# Antibody swaps against a Halomonas DUF2835 protein

The target is a DUF2835 domain-containing protein from Halomonas.

Target sequence: MHSIDVILHLSVTECLAYYEGRYDNVRARSVDGRWVVFPAHAVQRVVGHEGVHGVFRITFTDQGRFHHIVPLNRY

Starting antibody Fv, with heavy (H:) and light (L:) chains each numbered sequentially: VH: QVQLKQSGPGLVQPGGSLSITCTVSGFSLILEFFHWVRQSPGKGLEWLGVIFLYESTKYNTPFTSRLSINKDNSKSQVFFKMNSLQSNDTAIYYCAREEDPTNDALGYWGQGTLVTVSA VL: DIQMTQSPVILSVSPGERVSFSCRASQSVGNNLHWYQQRTNGSPRLLIKYATTLESGIPSRFSGSGSGTDFTLSINSVESEDIADYYCQQAYSYPYTFGAGTKLELK

Structure prediction before any mutation:
Amino acid sequence: MHSIDVILHLSVTECLAYYEGRYDNVRARSVDGRWVVFPAHAVQRVVGHEGVHGVFRITFTDQGRFHHIVPLNRY
Amino acid sequence: QVQLKQSGPGLVQPGGSLSITCTVSGFSLILEFFHWVRQSPGKGLEWLGVIFLYESTKYNTPFTSRLSINKDNSKSQVFFKMNSLQSNDTAIYYCAREEDPTNDALGYWGQGTLVTVSA
Amino acid sequence: DIQMTQSPVILSVSPGERVSFSCRASQSVGNNLHWYQQRTNGSPRLLIKYATTLESGIPSRFSGSGSGTDFTLSINSVESEDIADYYCQQAYSYPYTFGAGTKLELK
Repeated sequence: MHSIDVILHLSVTECLAYYEGRYDNVRARSVDGRWVVFPAHAVQRVVGHEGVHGVFRITFTDQGRFHHIVPLNRY
Repeated sequence: QVQLKQSGPGLVQPGGSLSITCTVSGFSLILEFFHWVRQSPGKGLEWLGVIFLYESTKYNTPFTSRLSINKDNSKSQVFFKMNSLQSNDTAIYYCAREEDPTNDALGYWGQGTLVTVSA
Repeated sequence: DIQMTQSPVILSVSPGERVSFSCRASQSVGNNLHWYQQRTNGSPRLLIKYATTLESGIPSRFSGSGSGTDFTLSINSVESEDIADYYCQQAYSYPYTFGAGTKLELK
């Protein structure tokens, strides 16, 4: 298991595009400036009333597959 | 609108130190990354470094021994400090912010701070 | 470090002409290439992000193309307010690097 903390700043409209299946993946920036790609369905697990805004911890398996996402700090 | 305002111009003696404060105002997210870029006749635009969300930094290699970037999120301020300035450090120094967490283009720039190192 | 080479150094054109700015990277940067405008006494201003995406508030006469190592910024009908220096910048890897710029001037 590996984890990385990413910053998300997605409007309701951007989240809806992912929910409707327009995109398979999300590209987000880690808190230390790396680019991270993960499945778009993970956004649904953390979406709030005004979209997704904050820092989130994503865990991946040792094979690099998405496992889990949790909020660390919402803004 | 987001605005970056830098502290005023400086005259530095050779071997001296430079400190610039960049203050962010307007509607802004505190999650953004701040960069420093300088512009000189000899080298043009030159990237100096970046400070990330939790204050980790990355500096351009020639500057690692004499450059320090810090920030205070509660004051919306980013601080630039460089030591051991020489005449070829004369330049306009800019702070800049990435547009948002999904977009590393530098969409917001300070007005620049002219720094002159006397011969 | 990735070197960014811009050509030509100076472009002299009349209003209404189409102009193109060339930027070449020493290795592939994918689409991680941004264009900036800098007017006299001004700060750099973002024009094009990720090679082709026009920044909000920038006139549609500006466009960008290319990927990998070869990139072009175009103005399809130059206006007097476009007199400035133009810079490309790669954001593919640290350190970020800029081209030396192309100066646009009117005849």

All structures and outcomes here are model predictions, and none has been tested experimentally.

## Contacts from both chains

Trial 1. H:I30 rests on target Y75, H:Y54 rests on target V31, and L:Y50 grazes target R27 and W35. What is the predicted verdict on H:I30Q + H:Y54E + L:Y50L: tighter, looser or the same binding?

Result: Much looser in the model, which finds no reliable pose. Polar and charged groups probably suit the greasy contacts poorly, though no single swap can be blamed.

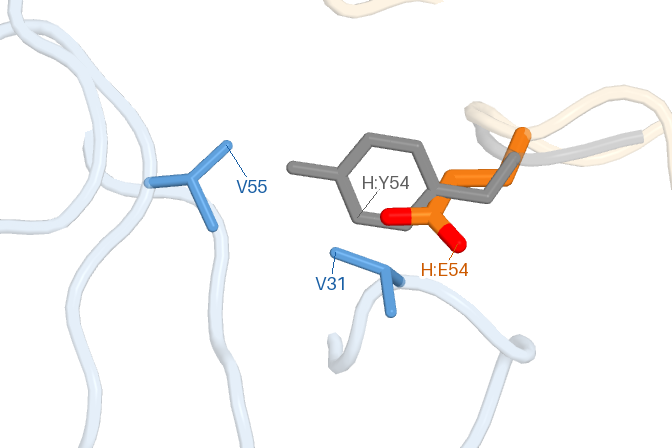
H:Y54E beside target V31 and V55, with the old side chain gray, the new one orange and target residues blue. Throughout, dashed lines are the polar contacts of just the one model drawn; the text follows the consensus of the predictions, so the two can differ.

Trial 2. H:T102 brushes target R27 and W35, while L:Y94 hydrogen-bonds to target R29. Does H:T102Q + L:Y94L improve predicted recognition?

Result: Yes, predicted recognition improves, and this becomes the parent, the design that subsequent swaps build on. H:Q102 hydrogen-bonds to the backbone of target I7 and H9 and lies against target L10. L:Y50 gains a hydrogen bond to target R27, while position L:94 loses its bond and H:F33 leaves target V31. Glutamine's longer reach to the strand backbone plausibly outweighs those losses, although the swaps are not tested apart.

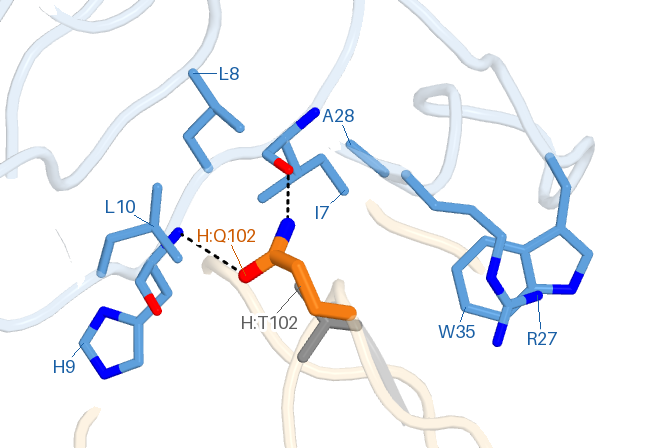
H:T102Q with target I7, H9, L10, R27 and W35.

## The heavy-chain loops on the target's strands

Trial 3. H:L31 contacts target I7, G54 and Y75, and H:F52 covers target D32 and G33. H:P101 sits on target I7 and H9, with a backbone hydrogen bond to target R29. Is H:L31E + H:F52P + H:P101V predicted to bind more strongly or weakly than the parent?

Result: Far more weakly, the model predicts, with no dependable placement. Putting charge on a greasy patch and moving prolines, which constrain loop shape, could each contribute.

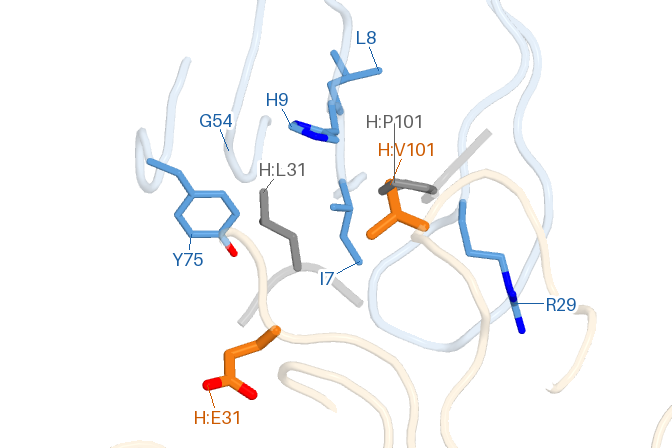
H:P101V and H:L31E with target I7, H9, R29, G54 and Y75.

Trial 4. H:I30 touches target Y75, H:F52 covers target D32 and G33, and H:E98 forms a salt bridge with target R29. Does H:I30M + H:F52R + H:E98H compromise predicted binding?

Result: Yes, predicted binding suffers badly, and the pose is uncertain. Histidine cannot supply the negative charge that target R29 pairs with, and arginine removes an aromatic ring; either may matter.

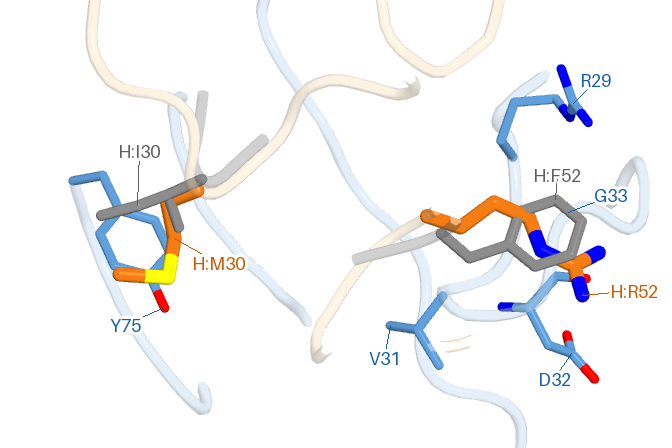
H:F52R and H:I30M laid onto the parent's pose, with target R29, D32, G33 and Y75.

Trial 5. H:I30 and H:F52 sit as before, and H:D104 leans on target W35. Is H:I30V + H:F52Q + H:D104V modelled as tighter, looser or the same?

Result: Much looser by prediction, without a credible docking. Loss of the H:52 ring is one suspect, since a glycine such as target G33 exposes backbone that a flat side chain can cover.

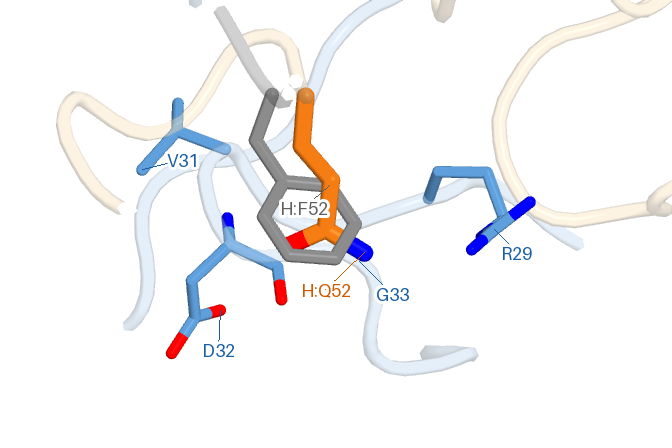
H:F52Q laid onto the parent's pose, with target R29, V31, D32 and G33.

Trial 6. H:L31 contacts target I7, G54 and Y75, while H:P101 meets target I7, H9 and the R29 backbone. Does H:L31Y + H:P101F improve computed recognition?

Result: No, computed recognition worsens. H:Y31 keeps only target Y75. H:F101 still touches target I7 and H9 but loses the backbone bond, and H:Q102 abandons target I7, H9 and L10 to bond with target R27. The bulkier rings appear to displace the loops.

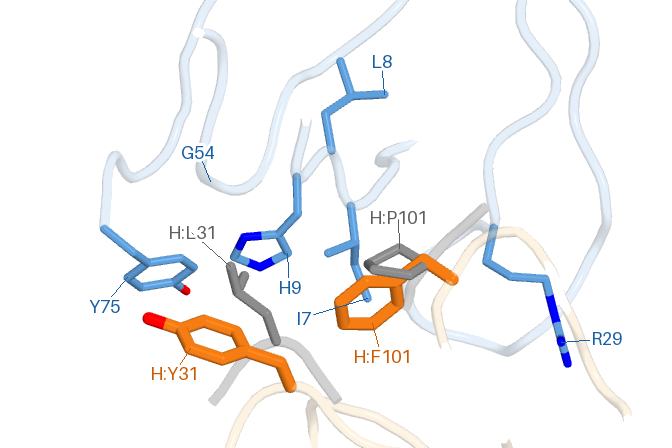
H:P101F and H:L31Y with target I7, H9, R29, G54 and Y75.

Trial 7. H:L53 nestles against target I7 and V31, sharing a backbone hydrogen bond with the latter. H:Y54 also touches target V31, and H:D104 touches target W35. Is H:L53Y + H:Y54F + H:D104S a stronger or weaker binder in the model?

Result: A far weaker one, as modelled, with no settled pose. A rigid ring may crowd the H:53 site, but the lost hydroxyl and acid are also candidates.

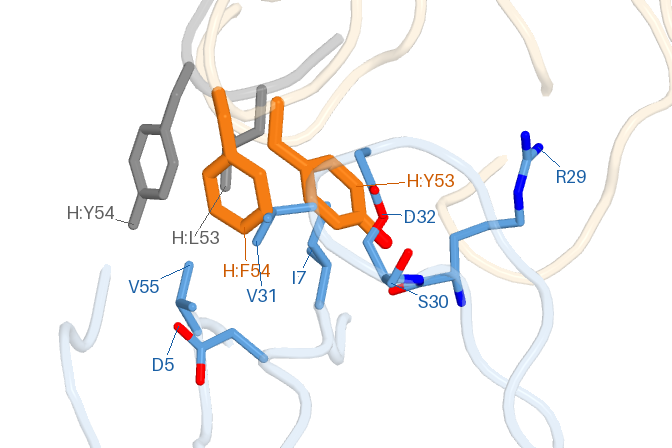
H:Y54F and H:L53Y laid onto the parent's pose, with target I7, V31 and V55.

## Around target H9

Trial 8. H:E32 only skims target H9, while H:K58 and H:G107 make no lasting target contact. Does H:E32Y + H:K58R + H:G107A compromise expected binding?

Result: No, it is a predicted improvement and the new parent. H:Y32 both presses against target H9 and hydrogen-bonds to it; the other two positions stay out of contact. H:L53 gains target V55 but loses its backbone bond, and H:Q102 loses its bond to target H9. Tyrosine is the likeliest contributor, offering histidine both a ring and a hydroxyl, though indirect effects from the other swaps remain possible.

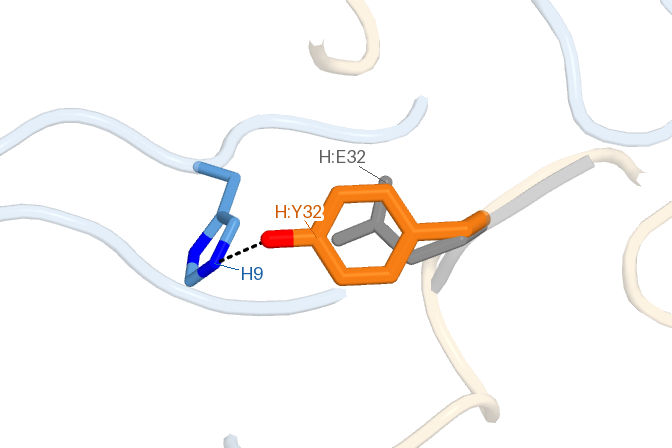
H:E32Y with target H9.

Trial 9. H:Y54 touches target V31, and H:P101 meets target I7, H9 and R29. H:Q102 bonds to the backbone of target I7 and touches target L10. What is the computed verdict on H:Y54H + H:P101M + H:Q102L: tighter, looser or unchanged?

Result: Much looser by computation, with no trustworthy pose. Leucine's side chain cannot make glutamine's hydrogen bond, and losing proline may slacken the same loop.

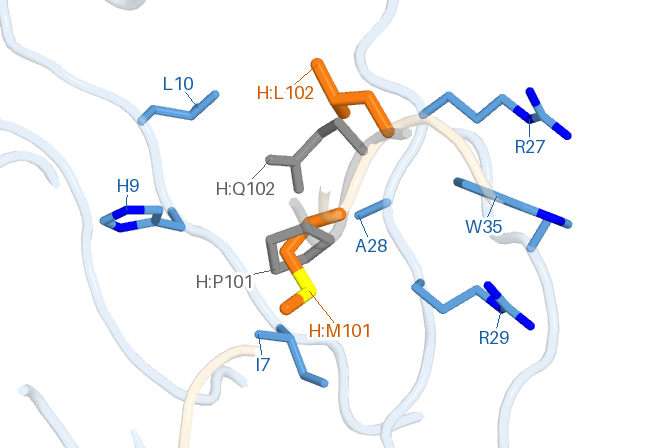
H:P101M and H:Q102L with target I7, H9, L10 and R29.

Trial 10. H:L31 now spans target I7, H9, H53, G54 and Y75. H:F52 covers target D32 and G33, and H:D104 meets target W35. Does H:L31I + H:F52Y + H:D104E improve modelled recognition?

Result: No, modelled recognition worsens. H:Y52 keeps its contacts, H:E104 adds a hydrogen bond to target W35, and H:L53 regains its backbone bond while leaving target V55. However, H:I31 retains only target H9 and Y75, and H:Y32 loses target H9 entirely. Isoleucine branches closer to the backbone than leucine, which may unsettle both it and its neighbour.

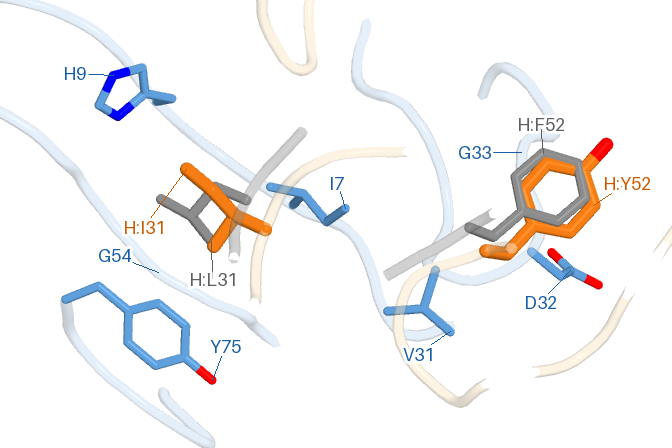
H:L31I and H:F52Y with target I7, H9, D32, G33, G54 and Y75.

## The target's V31–G33 turn and its surroundings

Trial 11. H:F52 covers target D32 and G33, H:N103 grazes target W35, and H:A105 has no stable contact. Is H:F52Y + H:N103S + H:A105P predicted to be stronger or weaker than the parent?

Result: Stronger, the model predicts, so all three swaps carry forward. The contacts are essentially unchanged and do not explain the gain, though proline might stiffen the loop. H:F52Y also appears in trial 10, so it does not ensure improvement.

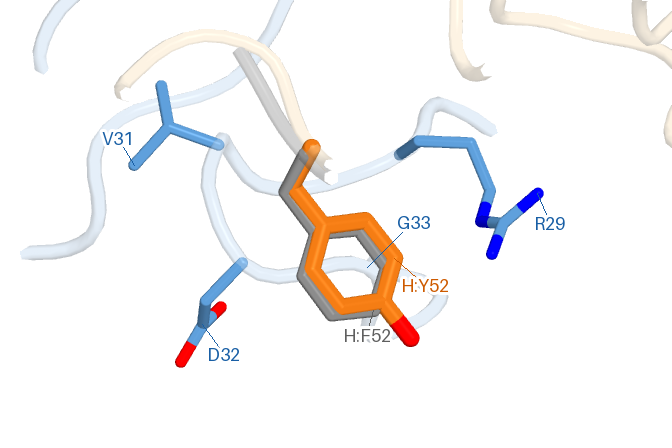
H:F52Y with target R29, V31, D32 and G33.

Trial 12. H:Y52 lies over target D32 and G33, H:Y54 on target V31, and H:D104 on target W35. Does H:Y52R + H:Y54A + H:D104R compromise computed binding?

Result: Yes, computed binding drops sharply, and no convincing pose emerges. Two rings disappear, and the added positive charges may be unwelcome near target R27 and R29.

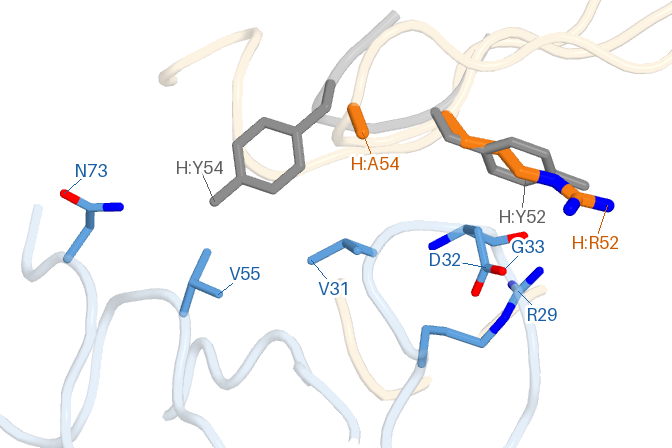
H:Y54A and H:Y52R laid onto the parent's pose, with target R29, V31, D32 and G33.

Trial 13. H:Y32 touches and bonds to target H9, H:S56 brushes target D32, and L:Y50 hydrogen-bonds to target R27. Is H:Y32L + H:S56W + L:Y50F expected to bind more tightly, more loosely or the same?

Result: Much more loosely, by prediction. H:L32 loses steady contact, and L:F50, lacking a hydroxyl, merely grazes target R27. H:W56 settles against target D32, while H:L53 trades target V55 for packing and a backbone bond with target V31. The added contacts apparently cannot replace what the tyrosines supplied.

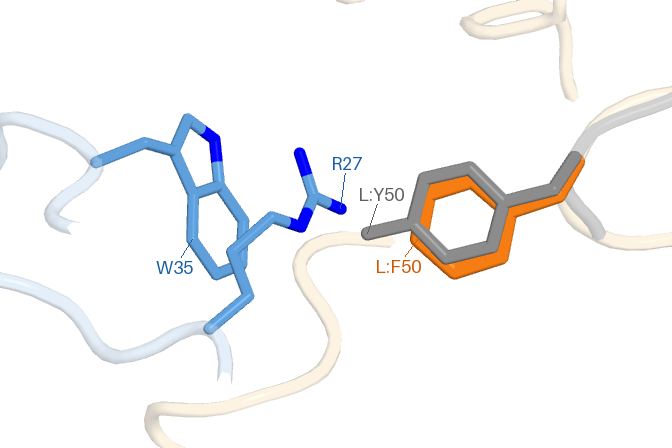
L:Y50F with target R27 and W35.

Trial 14. H:Y52 covers target D32 and G33, whereas H:E55 and L:A91 have no regular target partner. Does H:Y52R + H:E55D + L:A91S improve predicted recognition?

Result: No, predicted recognition is far worse, and the placement is unreliable. Arginine is the chief suspect, being the only swap at a contact. Pairing with target D32 might seem attractive, yet every variant carrying H:R52 fares poorly.

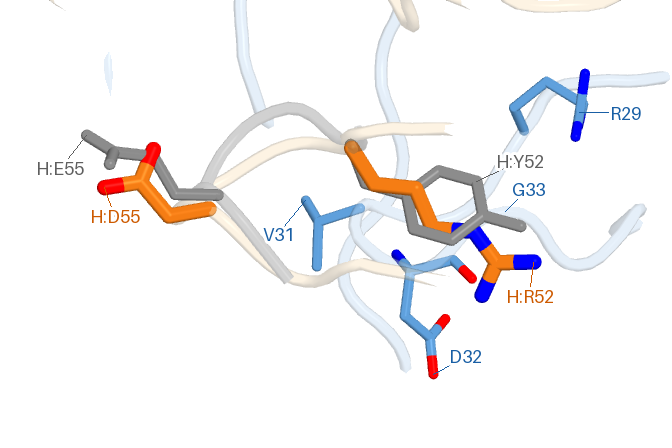
H:Y52R and H:E55D laid onto the parent's pose, with target R29, V31, D32 and G33.

Trial 15. H:L53 contacts target I7 and V55, H:Y54 contacts target V31, and H:D104 contacts target W35. Is H:L53Y + H:Y54H + H:D104G a stronger or weaker predicted binder?

Result: A much weaker predicted binder, lacking a clear pose. This echoes trial 7, but the same three positions change together, so their effects remain entangled.

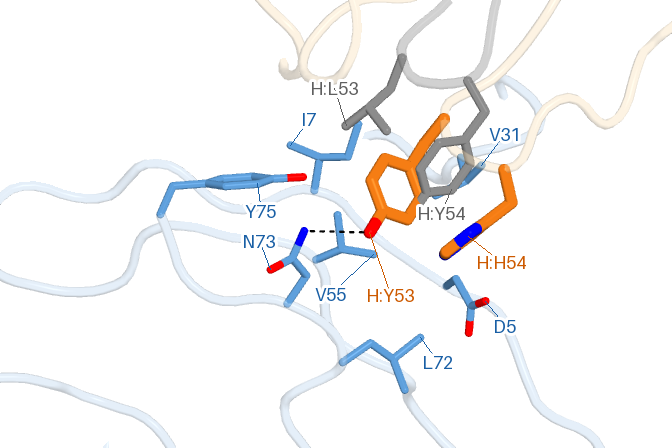
H:L53Y and H:Y54H with target I7, V31, V55 and Y75.

Trial 16. H:L29 has no persistent contact, H:L53 touches target I7 and V55, and L:Y96 skims target R29. Does H:L29M + H:L53M + L:Y96W compromise modelled binding?

Result: No, modelled binding improves, making this the parent. H:M53 reaches target I7, V31, V55 and Y75 together and restores the backbone bond to target V31. Neither H:M29 nor L:W96 holds a steady contact. Flexible methionine probably fits this hydrophobic patch more fully than leucine, although it is not tested alone.

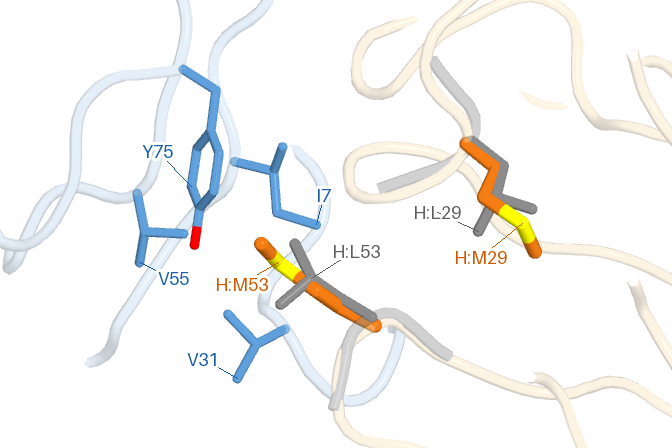
H:L53M and H:L29M with target I7, V31, V55 and Y75.

Trial 17. H:L31 touches target I7, H9, G54 and Y75, H:Y52 covers target D32 and G33, and H:S103 brushes target W35. What is the model's verdict on H:L31Y + H:Y52M + H:S103D: tighter, looser or the same?

Result: Much looser, it predicts. H:Y31 trades target G54 for H53, and both it and H:Y54 form hydrogen bonds with target Y75. H:D103 still only brushes target W35. Meanwhile H:M52 uncovers target G33, H:M53 loses target Y75, and H:Q102 loses target L8 and its bond to target H9. Disturbed packing seems to outweigh the new bonds.

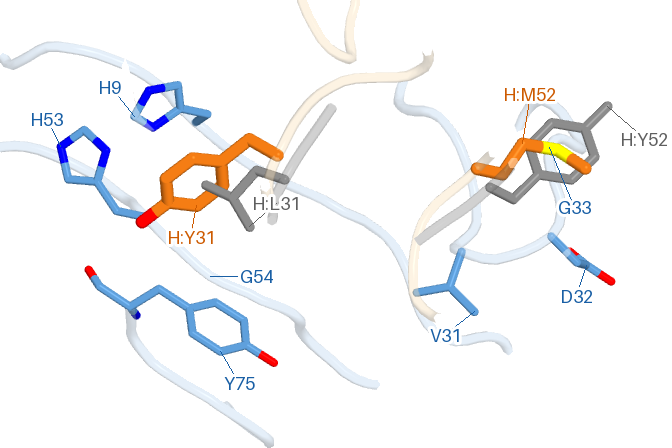
H:L31Y and H:Y52M with target H9, D32, G33, H53, G54 and Y75.

## The whole interface

The best design comes from trial 16 and also carries the swaps of trials 2, 8 and 11. It is predicted to bind far better than the start, with a confidently modelled interface.

Final sequence: VH: QVQLKQSGPGLVQPGGSLSITCTVSGFSMILYFFHWVRQSPGKGLEWLGVIYMYESTRYNTPFTSRLSINKDNSKSQVFFKMNSLQSNDTAIYYCAREEDPQSDPLAYWGQGTLVTVSA VL: DIQMTQSPVILSVSPGERVSFSCRASQSVGNNLHWYQQRTNGSPRLLIKYATTLESGIPSRFSGSGSGTDFTLSINSVESEDIADYYCQQAYSLPWTFGAGTKLELK

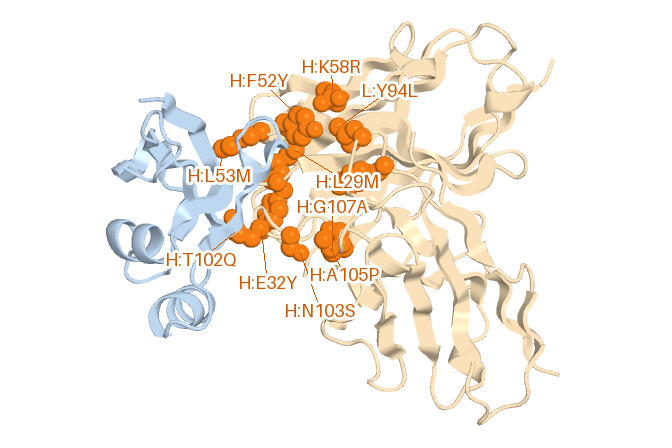
The final complex, with the target pale blue, the binder pale orange and side chains that differ from the start as orange spheres.

What does this target want? The predictions favor heavy-chain hydrophobic packing around target I7, V31, V55 and Y75: isoleucine at H:30, leucine at H:31, phenylalanine at H:33, flexible methionine at H:53 and tyrosine at H:54. They also favor an aromatic ring at H:52 over target D32 and G33.

The favored polar contacts are H:Y32 with target H9, H:Q102 with the backbone of target I7 and H9, and acidic H:E98 with target R29. H:P101 adds packing and a backbone bond, and H:D104 rests on target W35. H:D100 lies near the like-charged target E14, a possible liability that remains untested.

Because swaps come in groups, the warnings are tentative. The predictions disfavor non-aromatic residues at H:52, tyrosine at H:31 or H:53, and replacing H:Y54, H:P101 or H:D104. They also weigh against adding a hydrogen bond at the cost of neighbouring packing.